# Fitting an antibody to an XdhC-CoxI domain

An asparagine sits on a loop of the target, between a glutamate and a glycine, where both its backbone and its amide side chain can take part in hydrogen bonds. Together with a nearby helix and a stretch rich in charged residues, it forms the site examined here on an XdhC-CoxI domain-containing protein from Halanaerobium.

Target sequence: MRKNYLEKIIELKKEEIKLARAFIIKAKSSSPRNVGAEMLITENGETFGTIGGGTDEKTIIEKAINLIDEQRSEKIKLSLTRKEAADIGWVCGGQIEVFIQII

The binder is an antibody Fv, which starts as: VH: EVQLVQSGAEVKKPGSSVKVSCKASGYTSDKYQTHWVRQAPGQGLEWIGEIRHEYGFAKYNQKFKDRATLTVDKSTSTAYMELSSLRSEDTAVYYCARVDTRDTPLKMDVWGQGTLVTVSS VL: DIQMTQSPSSVSASVGDRVTITCKASQSVKTRLAWYQQKPGKSPKLLIYKGNNLGSGVPSRFSDSGSGTDFTLTISSLQPEDFATYFCQQTWYSPWTFGGGTKVEIK

Predicted starting complex, target first:
Amino acid sequence: MRKNYLEKIIELKKEEIKLARAFIIKAKSSSPRNVGAEMLITENGETFGTIGGGTDEKTIIEKAINLIDEQRSEKIKLSLTRKEAADIGWVCGGQIEVFIQII
Amino acid sequence: EVQLVQSGAEVKKPGSSVKVSCKASGYTSDKYQTHWVRQAPGQGLEWIGEIRHEYGFAKYNQKFKDRATLTVDKSTSTAYMELSSLRSEDTAVYYCARVDTRDTPLKMDVWGQGTLVTVSS
Amino acid sequence: DIQMTQSPSSVSASVGDRVTITCKASQSVKTRLAWYQQKPGKSPKLLIYKGNNLGSGVPSRFSDSGSGTDFTLTISSLQPEDFATYFCQQTWYSPWTFGGGTKVEIK
Repeated sequence: MRKNYLEKIIELKKEEIKLARAFIIKAKSSSPRNVGAEMLITENGETFGTIGGGTDEKTIIEKAINLIDEQRSEKIKLSLTRKEAADIGWVCGGQIEVFIQII
Repeated sequence: EVQLVQSGAEVKKPGSSVKVSCKASGYTSDKYQTHWVRQAPGQGLEWIGEIRHEYGFAKYNQKFKDRATLTVDKSTSTAYMELSSLRSEDTAVYYCARVDTRDTPLKMDVWGQGTLVTVSS
Repeated sequence: DIQMTQSPSSVSASVGDRVTITCKASQSVKTRLAWYQQKPGKSPKLLIYKGNNLGSGVPSRFSDSGSGTDFTLTISSLQPEDFATYFCQQTWYSPWTFGGGTKVEIK
């Protein structure tokens, strides 16, 4: 899984496709297993991997596309409702911090 | 076979707005962008922006960001470009073009027929 | 914004001639460059992208070369249907920008 992810990054970089990584760096009210979950976002909005799914992934994709244009990395804080947290396997609402890294 | 069909020519007064449509047919996926490009008479091509059909996210050339609005209607596979506060220098043919986001590299591989917008008093 | 400078602005050539059009970017756009053909009254048509990838239905007499800042479109043997204006486009930086165009006229 992680080897295939790195191979995908290498492939995309060779094809001169702009991309970012998004990964969870901090989580409240969730298991530690969600920290380090990551996904790739390309300049065209294609994604590989997941940080848990749901409506917050669409928000992260949109921000990543904009940050790719700006060539800027950024930390984002998201507050999850109980329903949104359940969509990523949590039992209750909480907060996550996601880093969007231009690579 | 993918086709893009645009709405008909328009004559507008300065200060008004225009909304041009671009309907896609022959494409079964929402994994594409619609790009908008204009060409003033006798001039080159100028990129206005793009919108993604899958998510509805739009990006704009900064030159047009305050006046252009790009939208999509997924149920009809139709993209729209609205340009407000029209001036005489906005007289141009406005094209839509498709970029398939599953293909690399990104390229404008299908174009609409163009919509002439004339701005005159 | 990336300025794309095409030269020449126009060229007159005979059927069978080799025609070369150049496109220079104000800074490196990697290999993210495409070429379009536009005939009078018609929309542009994708000719070629990223190092000799031909658009749909484009004949093999069209080729391109270059990377970074300097790019060339070549028509190896000009045909009557090649009378058109040709545009380069970079797709590395937002906004995407086009060259000013090169009009190819047949003598």

All structures here are models, and every verdict on binding comes from a computer's assessment of the predicted interface, with nothing measured. Residues are numbered sequentially along each chain.

At the start, heavy-chain CDR-H3 lies against that asparagine, Asn44, while CDR-H2 covers the target helix from Lys58 to Asp69. The light chain mainly meets the target's Glu15, Glu16 and Lys18. Each mutant is compared with the parent sequence, meaning the best design up to that point.

## The heavy-chain loops around Ile17 and Glu43

Heavy-chain Thr104Asn changes a CDR-H3 threonine that rests against the target's Ile17. Predicted affinity holds about level, and threonine stays. The asparagine keeps the Ile17 contact and adds a hydrogen bond to the target's Glu15 backbone, but heavy-chain Leu106 loses touch with target Glu43. A new hydrogen bond may be worth little when it only replaces one made with water.

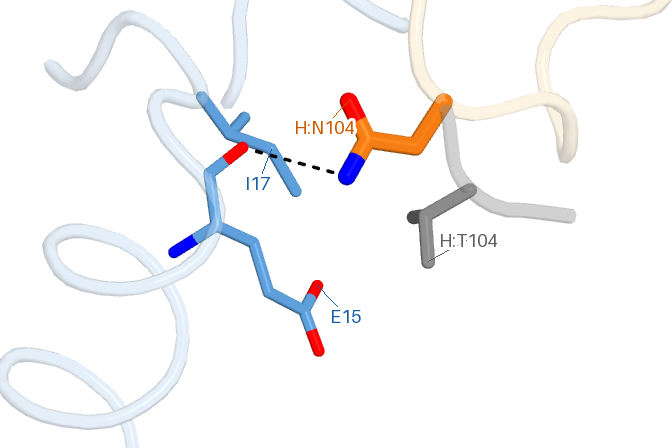
Heavy-chain Thr104Asn beside Glu15 and Ile17, with the old side chain in gray, the new one in orange and target residues in blue. Here and below, any dashes link polar atoms that lie close in one sampled model; a bond that most other predictions lack is treated as absent in the text.

In CDR-H2, heavy-chain Arg52Lys replaces an arginine that hydrogen-bonds to the backbone of target Glu43 and leans on Ile65. The swap is predicted to diminish binding and is dropped. Lysine bonds to the target's Thr47 instead, and the antibody sits in a different pose. Positive charge alone apparently cannot stand in for arginine's shape and reach.

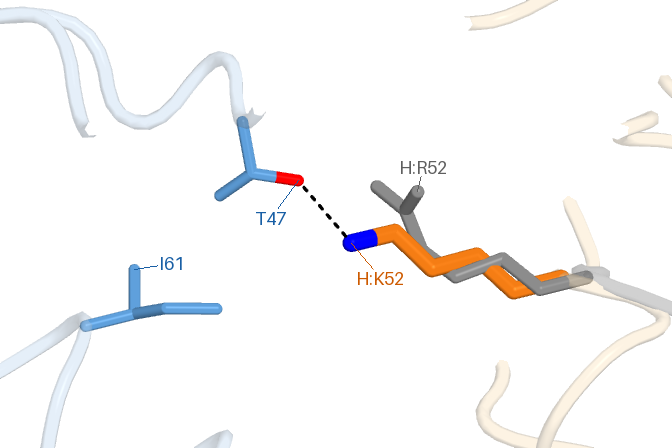
Heavy-chain Arg52Lys near target Thr47 and Ile61, with the old binder laid onto the new pose.

Heavy-chain Glu54Gln alters a residue in the same loop that has no lasting contact with the target. This mutant comes out ahead in the prediction and becomes the parent sequence. Glutamine makes no lasting contact either, although light-chain Arg32 now presses on target Glu16 and light-chain Lys50 on Glu15. Local contacts do not explain the gain, but shedding a negative charge may ease repulsion from this acidic site.

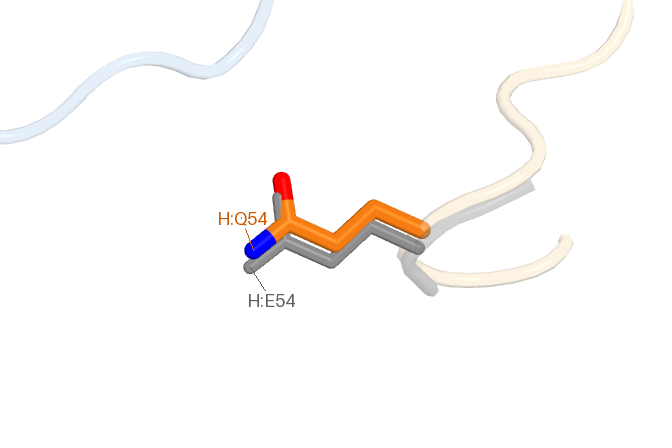
Heavy-chain Glu54Gln, with no target residue close enough to be drawn.

## CDR-L2 at Glu15 and Glu16

Light-chain Lys50Ala shortens a lysine that hydrogen-bonds to the target's Glu15 backbone and lies along Glu15 and Glu16. Predicted affinity falls. Alanine is out of reach of the target, and light-chain Arg32 no longer presses on Glu16. The likely cost is the loss of a long, positive hydrogen-bond donor beside the glutamates.

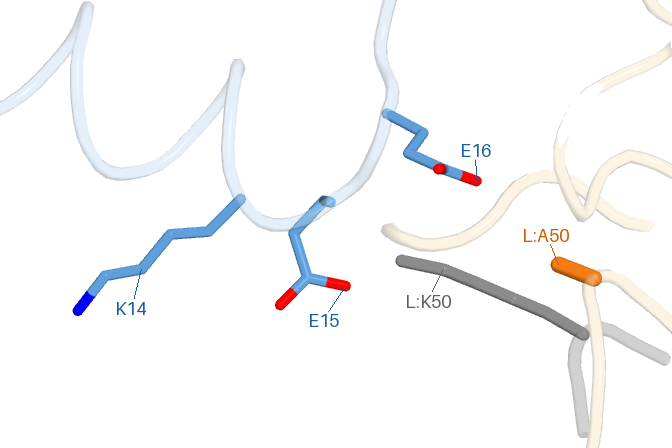
Light-chain Lys50Ala with target Lys14, Glu15 and Glu16.

Light-chain Lys50Trp puts a large aromatic ring in place of the same lysine at Glu15 and Glu16. The swap is computed to be unfavorable, so lysine remains. Tryptophan settles against the target's Ile17 and gives up the glutamate contacts. Taken with alanine, this suggests that bulk cannot replace lysine's charge and hydrogen bonding.

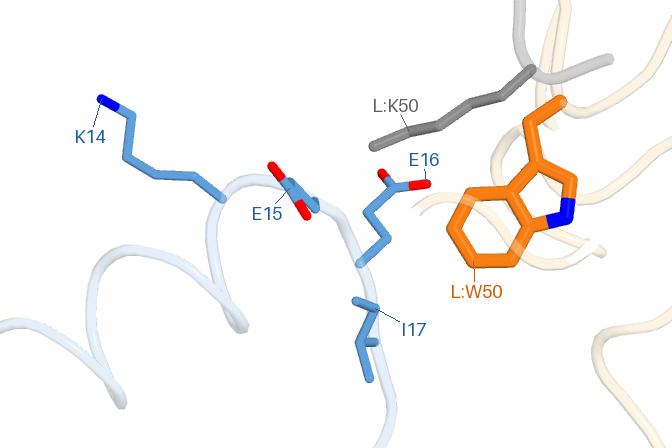
Light-chain Lys50Trp with target Lys14, Glu15, Glu16 and Ile17.

## CDR-H2 between Asn44 and Ile65

Heavy-chain Arg52Pro returns to the arginine that spans the target's Glu43 backbone and Ile65. It comes out behind in the prediction and is set aside. Proline does not engage the target, and heavy-chain Leu106 parts from Glu43, though heavy-chain Lys31 and Thr101 pick up target Glu46. Proline is probably too short to fill this space, and it may also constrain the loop.

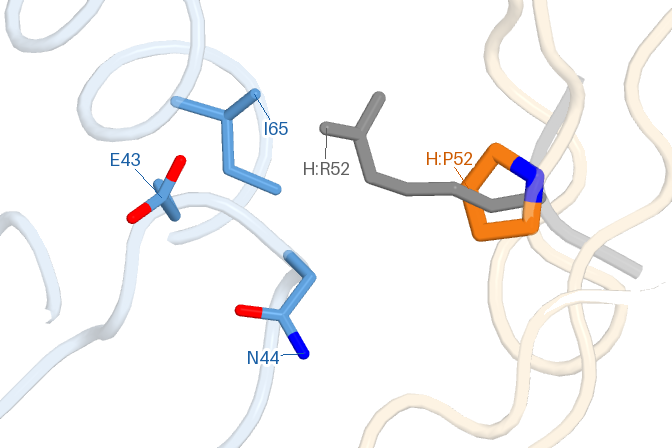
Heavy-chain Arg52Pro with target Glu43, Asn44 and Ile65.

Heavy-chain Arg52Phe exchanges that arginine, with its bond to Glu43, for a nonpolar ring. The swap is predicted to boost binding and joins Glu54Gln in the parent sequence. Phenylalanine lies against both Asn44 and Ile65 of the target. Around it, heavy-chain Tyr55 gains a hydrogen bond to the target's Gly45 backbone, and the backbone of heavy-chain Asp103 bonds to Asn44. A sizeable nonpolar group seems to suit the space between loop and helix better than a charged one.

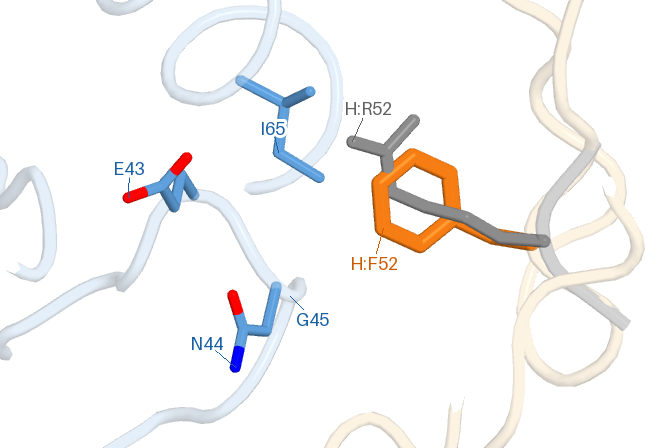
Heavy-chain Arg52Phe with target Glu43, Asn44, Gly45 and Ile65.

## CDR-L3 at Lys18

Light-chain Tyr93Glu places an acid where a tyrosine only grazes the target's Lys18. The prediction is essentially unchanged, and tyrosine is retained. Despite its complementary charge, glutamate also just brushes Lys18 and forms no salt bridge. The position is probably too peripheral for the pairing to matter.

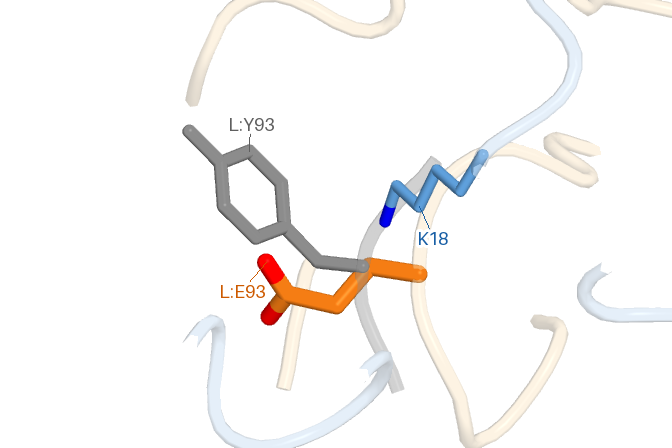
Light-chain Tyr93Glu beside target Lys18.

Next door, light-chain Trp92Tyr trims a residue that covers the target's Glu16 and Lys18 and bonds to Lys18 through its own backbone. The swap is computed to be about neutral and is not carried forward. Tyrosine lets go of Glu16 but preserves the packing and the bond at Lys18, which may be the part that counts.

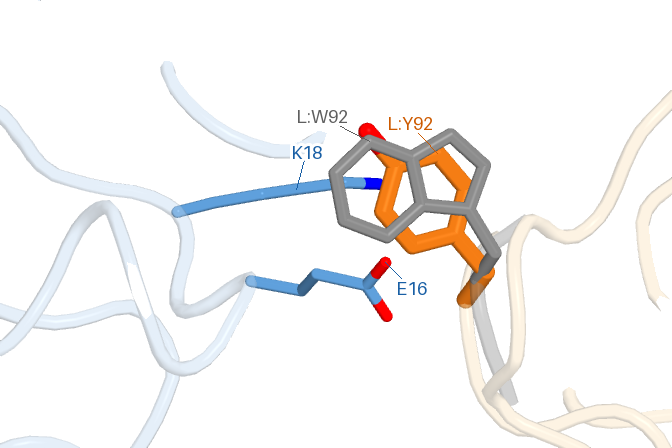
Light-chain Trp92Tyr with target Glu16 and Lys18.

## Around Gly45 and Glu16

Heavy-chain Tyr55Ala removes a CDR-H2 ring that touches the target's Gly45, Lys58 and Ile61. This tyrosine also hydrogen-bonds to the Gly45 backbone and, through its own backbone, to Lys58. The swap is expected to reduce affinity, so tyrosine stays. Alanine holds none of these contacts, and heavy-chain Phe57 loses Ile61 as well. The ring likely helps seat the whole loop against the target's strand and helix.

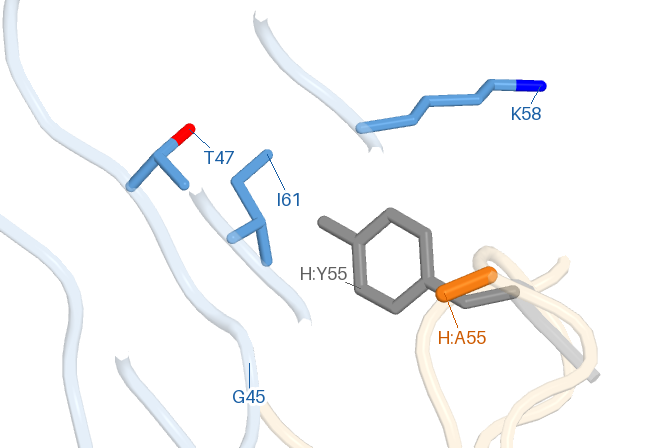
Heavy-chain Tyr55Ala with target Gly45, Thr47, Lys58 and Ile61.

In CDR-L1, light-chain Lys30Gly strips away a side chain that rests on the target's Glu16. Predicted binding hardly moves, and the parent sequence stands. Glycine makes only glancing contact with Glu16. Unlike light-chain Lys50, this lysine has no hydrogen bond to the target, which may be why it is dispensable.

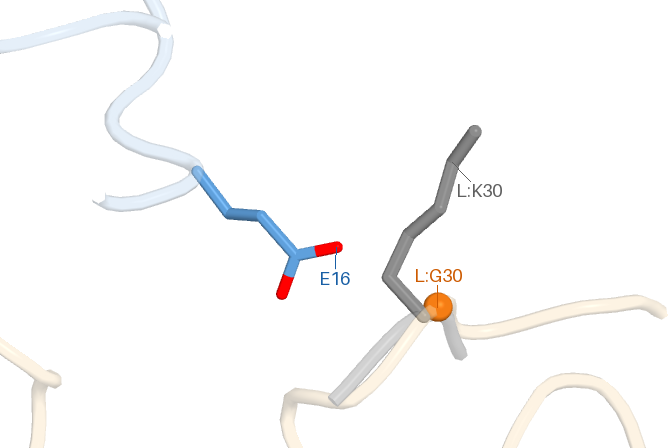
Light-chain Lys30Gly beside target Glu16.

Heavy-chain Phe52Leu substitutes a branched aliphatic group for the ring lying on the target's Asn44 and Ile65. The mutant comes out about even in the prediction, and phenylalanine is kept. Leucine only skims Asn44, Gly45 and Ile65, while heavy-chain Tyr55 loses its hold on Gly45 and its backbone bond to Lys58. Nonpolar bulk may therefore matter more than aromaticity at position 52. The result also hints that Tyr55 contributes more through packing against the helix than through hydrogen bonds.

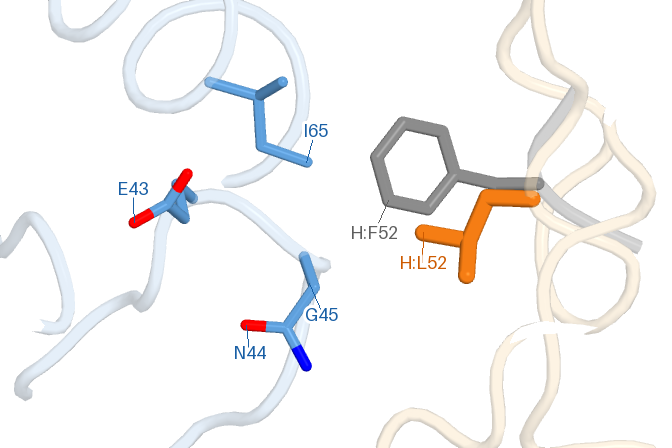
Heavy-chain Phe52Leu with target Glu43, Asn44, Gly45 and Ile65.

Heavy-chain Gln33His changes a CDR-H1 glutamine at the fringe of the target's Glu43 and Asn44. Affinity is expected to stay much the same, so glutamine remains. Histidine contacts Asn44 and bonds to its backbone, while the bond from heavy-chain Asp103 to Asn44 disappears. The added contacts seem to bring little net benefit.

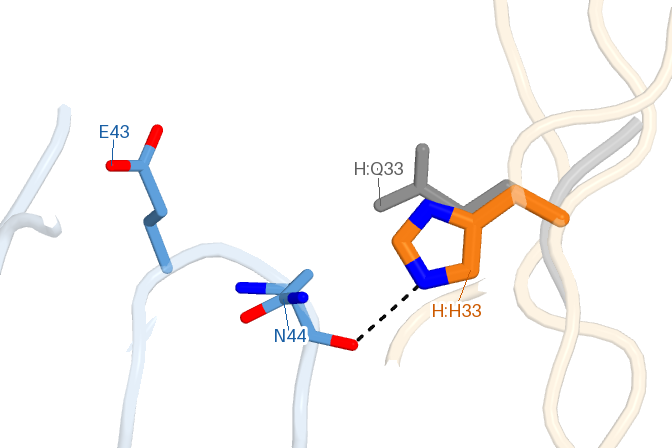
Heavy-chain Gln33His with target Glu43 and Asn44.

Light-chain Lys30Tyr gives an aromatic ring to the CDR-L1 position where lysine lies on target Glu16. The computed effect is neutral, and the swap is not adopted. Tyrosine makes only faint contact with Glu16. With lysine, glycine and tyrosine all faring alike, this side chain appears to contribute little.

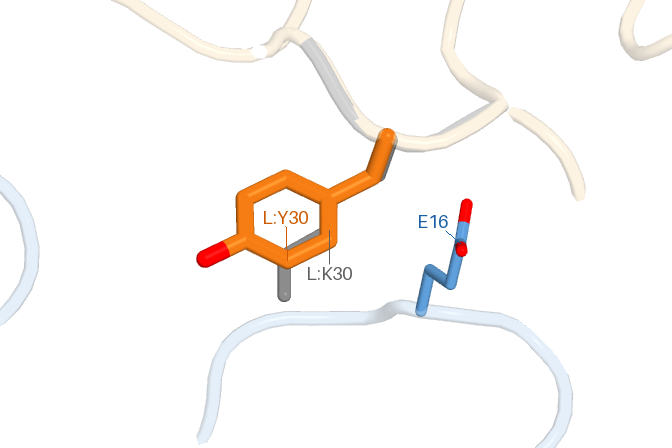
Light-chain Lys30Tyr beside target Glu16.

## The helix face and the neighboring loops

Heavy-chain Phe57Tyr adds a hydroxyl to a CDR-H2 ring that lies across the target helix at Lys58, Ile61, Glu62 and Ile65. Predicted affinity falls, and phenylalanine stays. Tyrosine retains only the Glu62 contact. The hydroxyl is probably hard to accommodate near the isoleucines, displacing the ring from the hydrophobic patch they form.

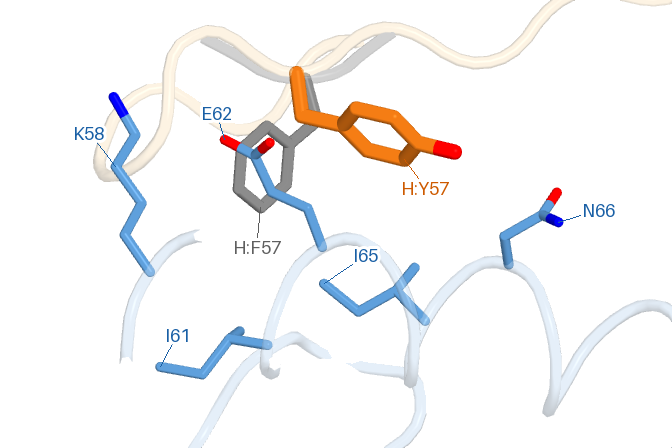
Heavy-chain Phe57Tyr with target Lys58, Ile61, Glu62, Ile65 and Asn66.

In CDR-H3, heavy-chain Pro105Ala replaces a proline that lightly brushes the target's Ile17. Predicted affinity rises, and the swap enters the parent sequence. Alanine itself has no stable contact, but other heavy-chain residues adjust. Gln33 bonds to the target's Asn44 backbone, and Phe52 and Thr101 meet Gly45, while Thr101 gives up its packing against Asn44 and its bond to Glu46. Removing proline's backbone constraint may let the loop settle into a better fit.

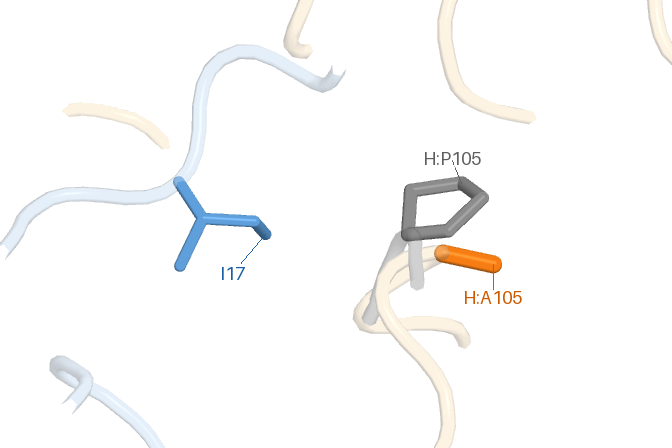
Heavy-chain Pro105Ala beside target Ile17.

Light-chain Arg32Ser shortens a CDR-L1 arginine that bonds to the target's Glu16 backbone and forms a salt bridge with Glu43. The swap is computed to be unfavorable and is discarded. Serine reaches neither residue. Light-chain Lys50 also loses a salt bridge with target Glu15, and heavy-chain Leu106 comes away from Ile17. Arginine's length and charge likely let it tie these target loops to the antibody and steady nearby contacts.

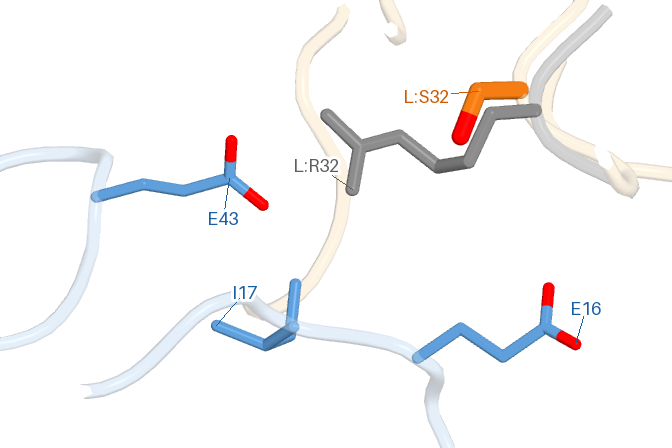
Light-chain Arg32Ser with target Glu16, Ile17 and Glu43.

Heavy-chain Phe52Arg puts the starting residue back where phenylalanine now touches the target's Asn44, Gly45 and Ile65. The mutant comes out behind in the prediction, so phenylalanine is retained. Arginine bonds to the Asn44 backbone, but heavy-chain Gln33 loses its own bond there and heavy-chain Tyr55 leaves Gly45. A new salt bridge from heavy-chain Lys31 to target Glu46 does not make up the difference. This again points to a preference for nonpolar bulk.

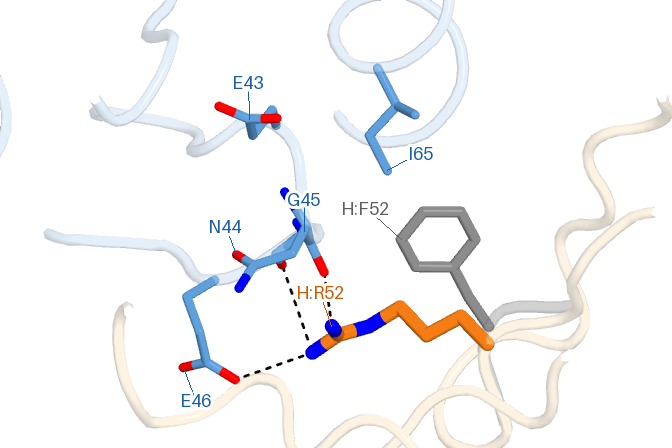
Heavy-chain Phe52Arg with target Glu43, Asn44, Gly45, Glu46 and Ile65.

## The whole interface

The best design carries heavy-chain Arg52Phe + Glu54Gln + Pro105Ala, with the light chain unchanged. It comes out far ahead of the start in the prediction, and its interface is modelled with confidence.

Final sequence: VH: EVQLVQSGAEVKKPGSSVKVSCKASGYTSDKYQTHWVRQAPGQGLEWIGEIFHQYGFAKYNQKFKDRATLTVDKSTSTAYMELSSLRSEDTAVYYCARVDTRDTALKMDVWGQGTLVTVSS VL: DIQMTQSPSSVSASVGDRVTITCKASQSVKTRLAWYQQKPGKSPKLLIYKGNNLGSGVPSRFSDSGSGTDFTLTISSLQPEDFATYFCQQTWYSPWTFGGGTKVEIK

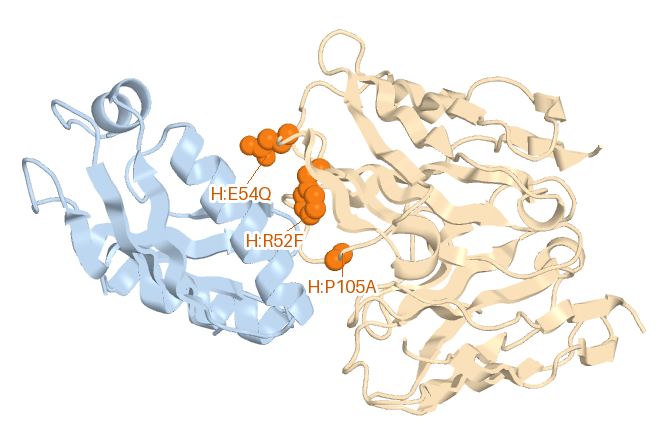
The final complex, with the target in pale blue, the binder in pale orange and the side chains that differ from the start as orange spheres.

On the target's helix and the adjoining Asn44 and Gly45, the predictions favor substantial hydrophobic or aromatic side chains from CDR-H2. Heavy-chain position 52 does best with phenylalanine or leucine, and less well with arginine, lysine or proline. Heavy-chain position 55 favors tyrosine's ring over a small side chain, and position 57 favors phenylalanine without an added hydroxyl.

At the target's Glu15, Glu16 and Glu43, the predictions favor long, positive hydrogen-bond donors, namely light-chain Arg32 and Lys50. Shortening either, or putting tryptophan at position 50, is expected to reduce affinity. Light-chain positions 30 and 93 are more forgiving, and position 92 accepts tyrosine as readily as tryptophan.

Just outside the contact surface, the predictions favor neutral glutamine over glutamate at heavy-chain position 54 and alanine over proline at heavy-chain position 105. An extra hydrogen bond from heavy-chain position 33 or 104 brings no clear predicted gain, so the priority is to preserve the nonpolar packing on the helix and the positive side chains that engage the glutamates.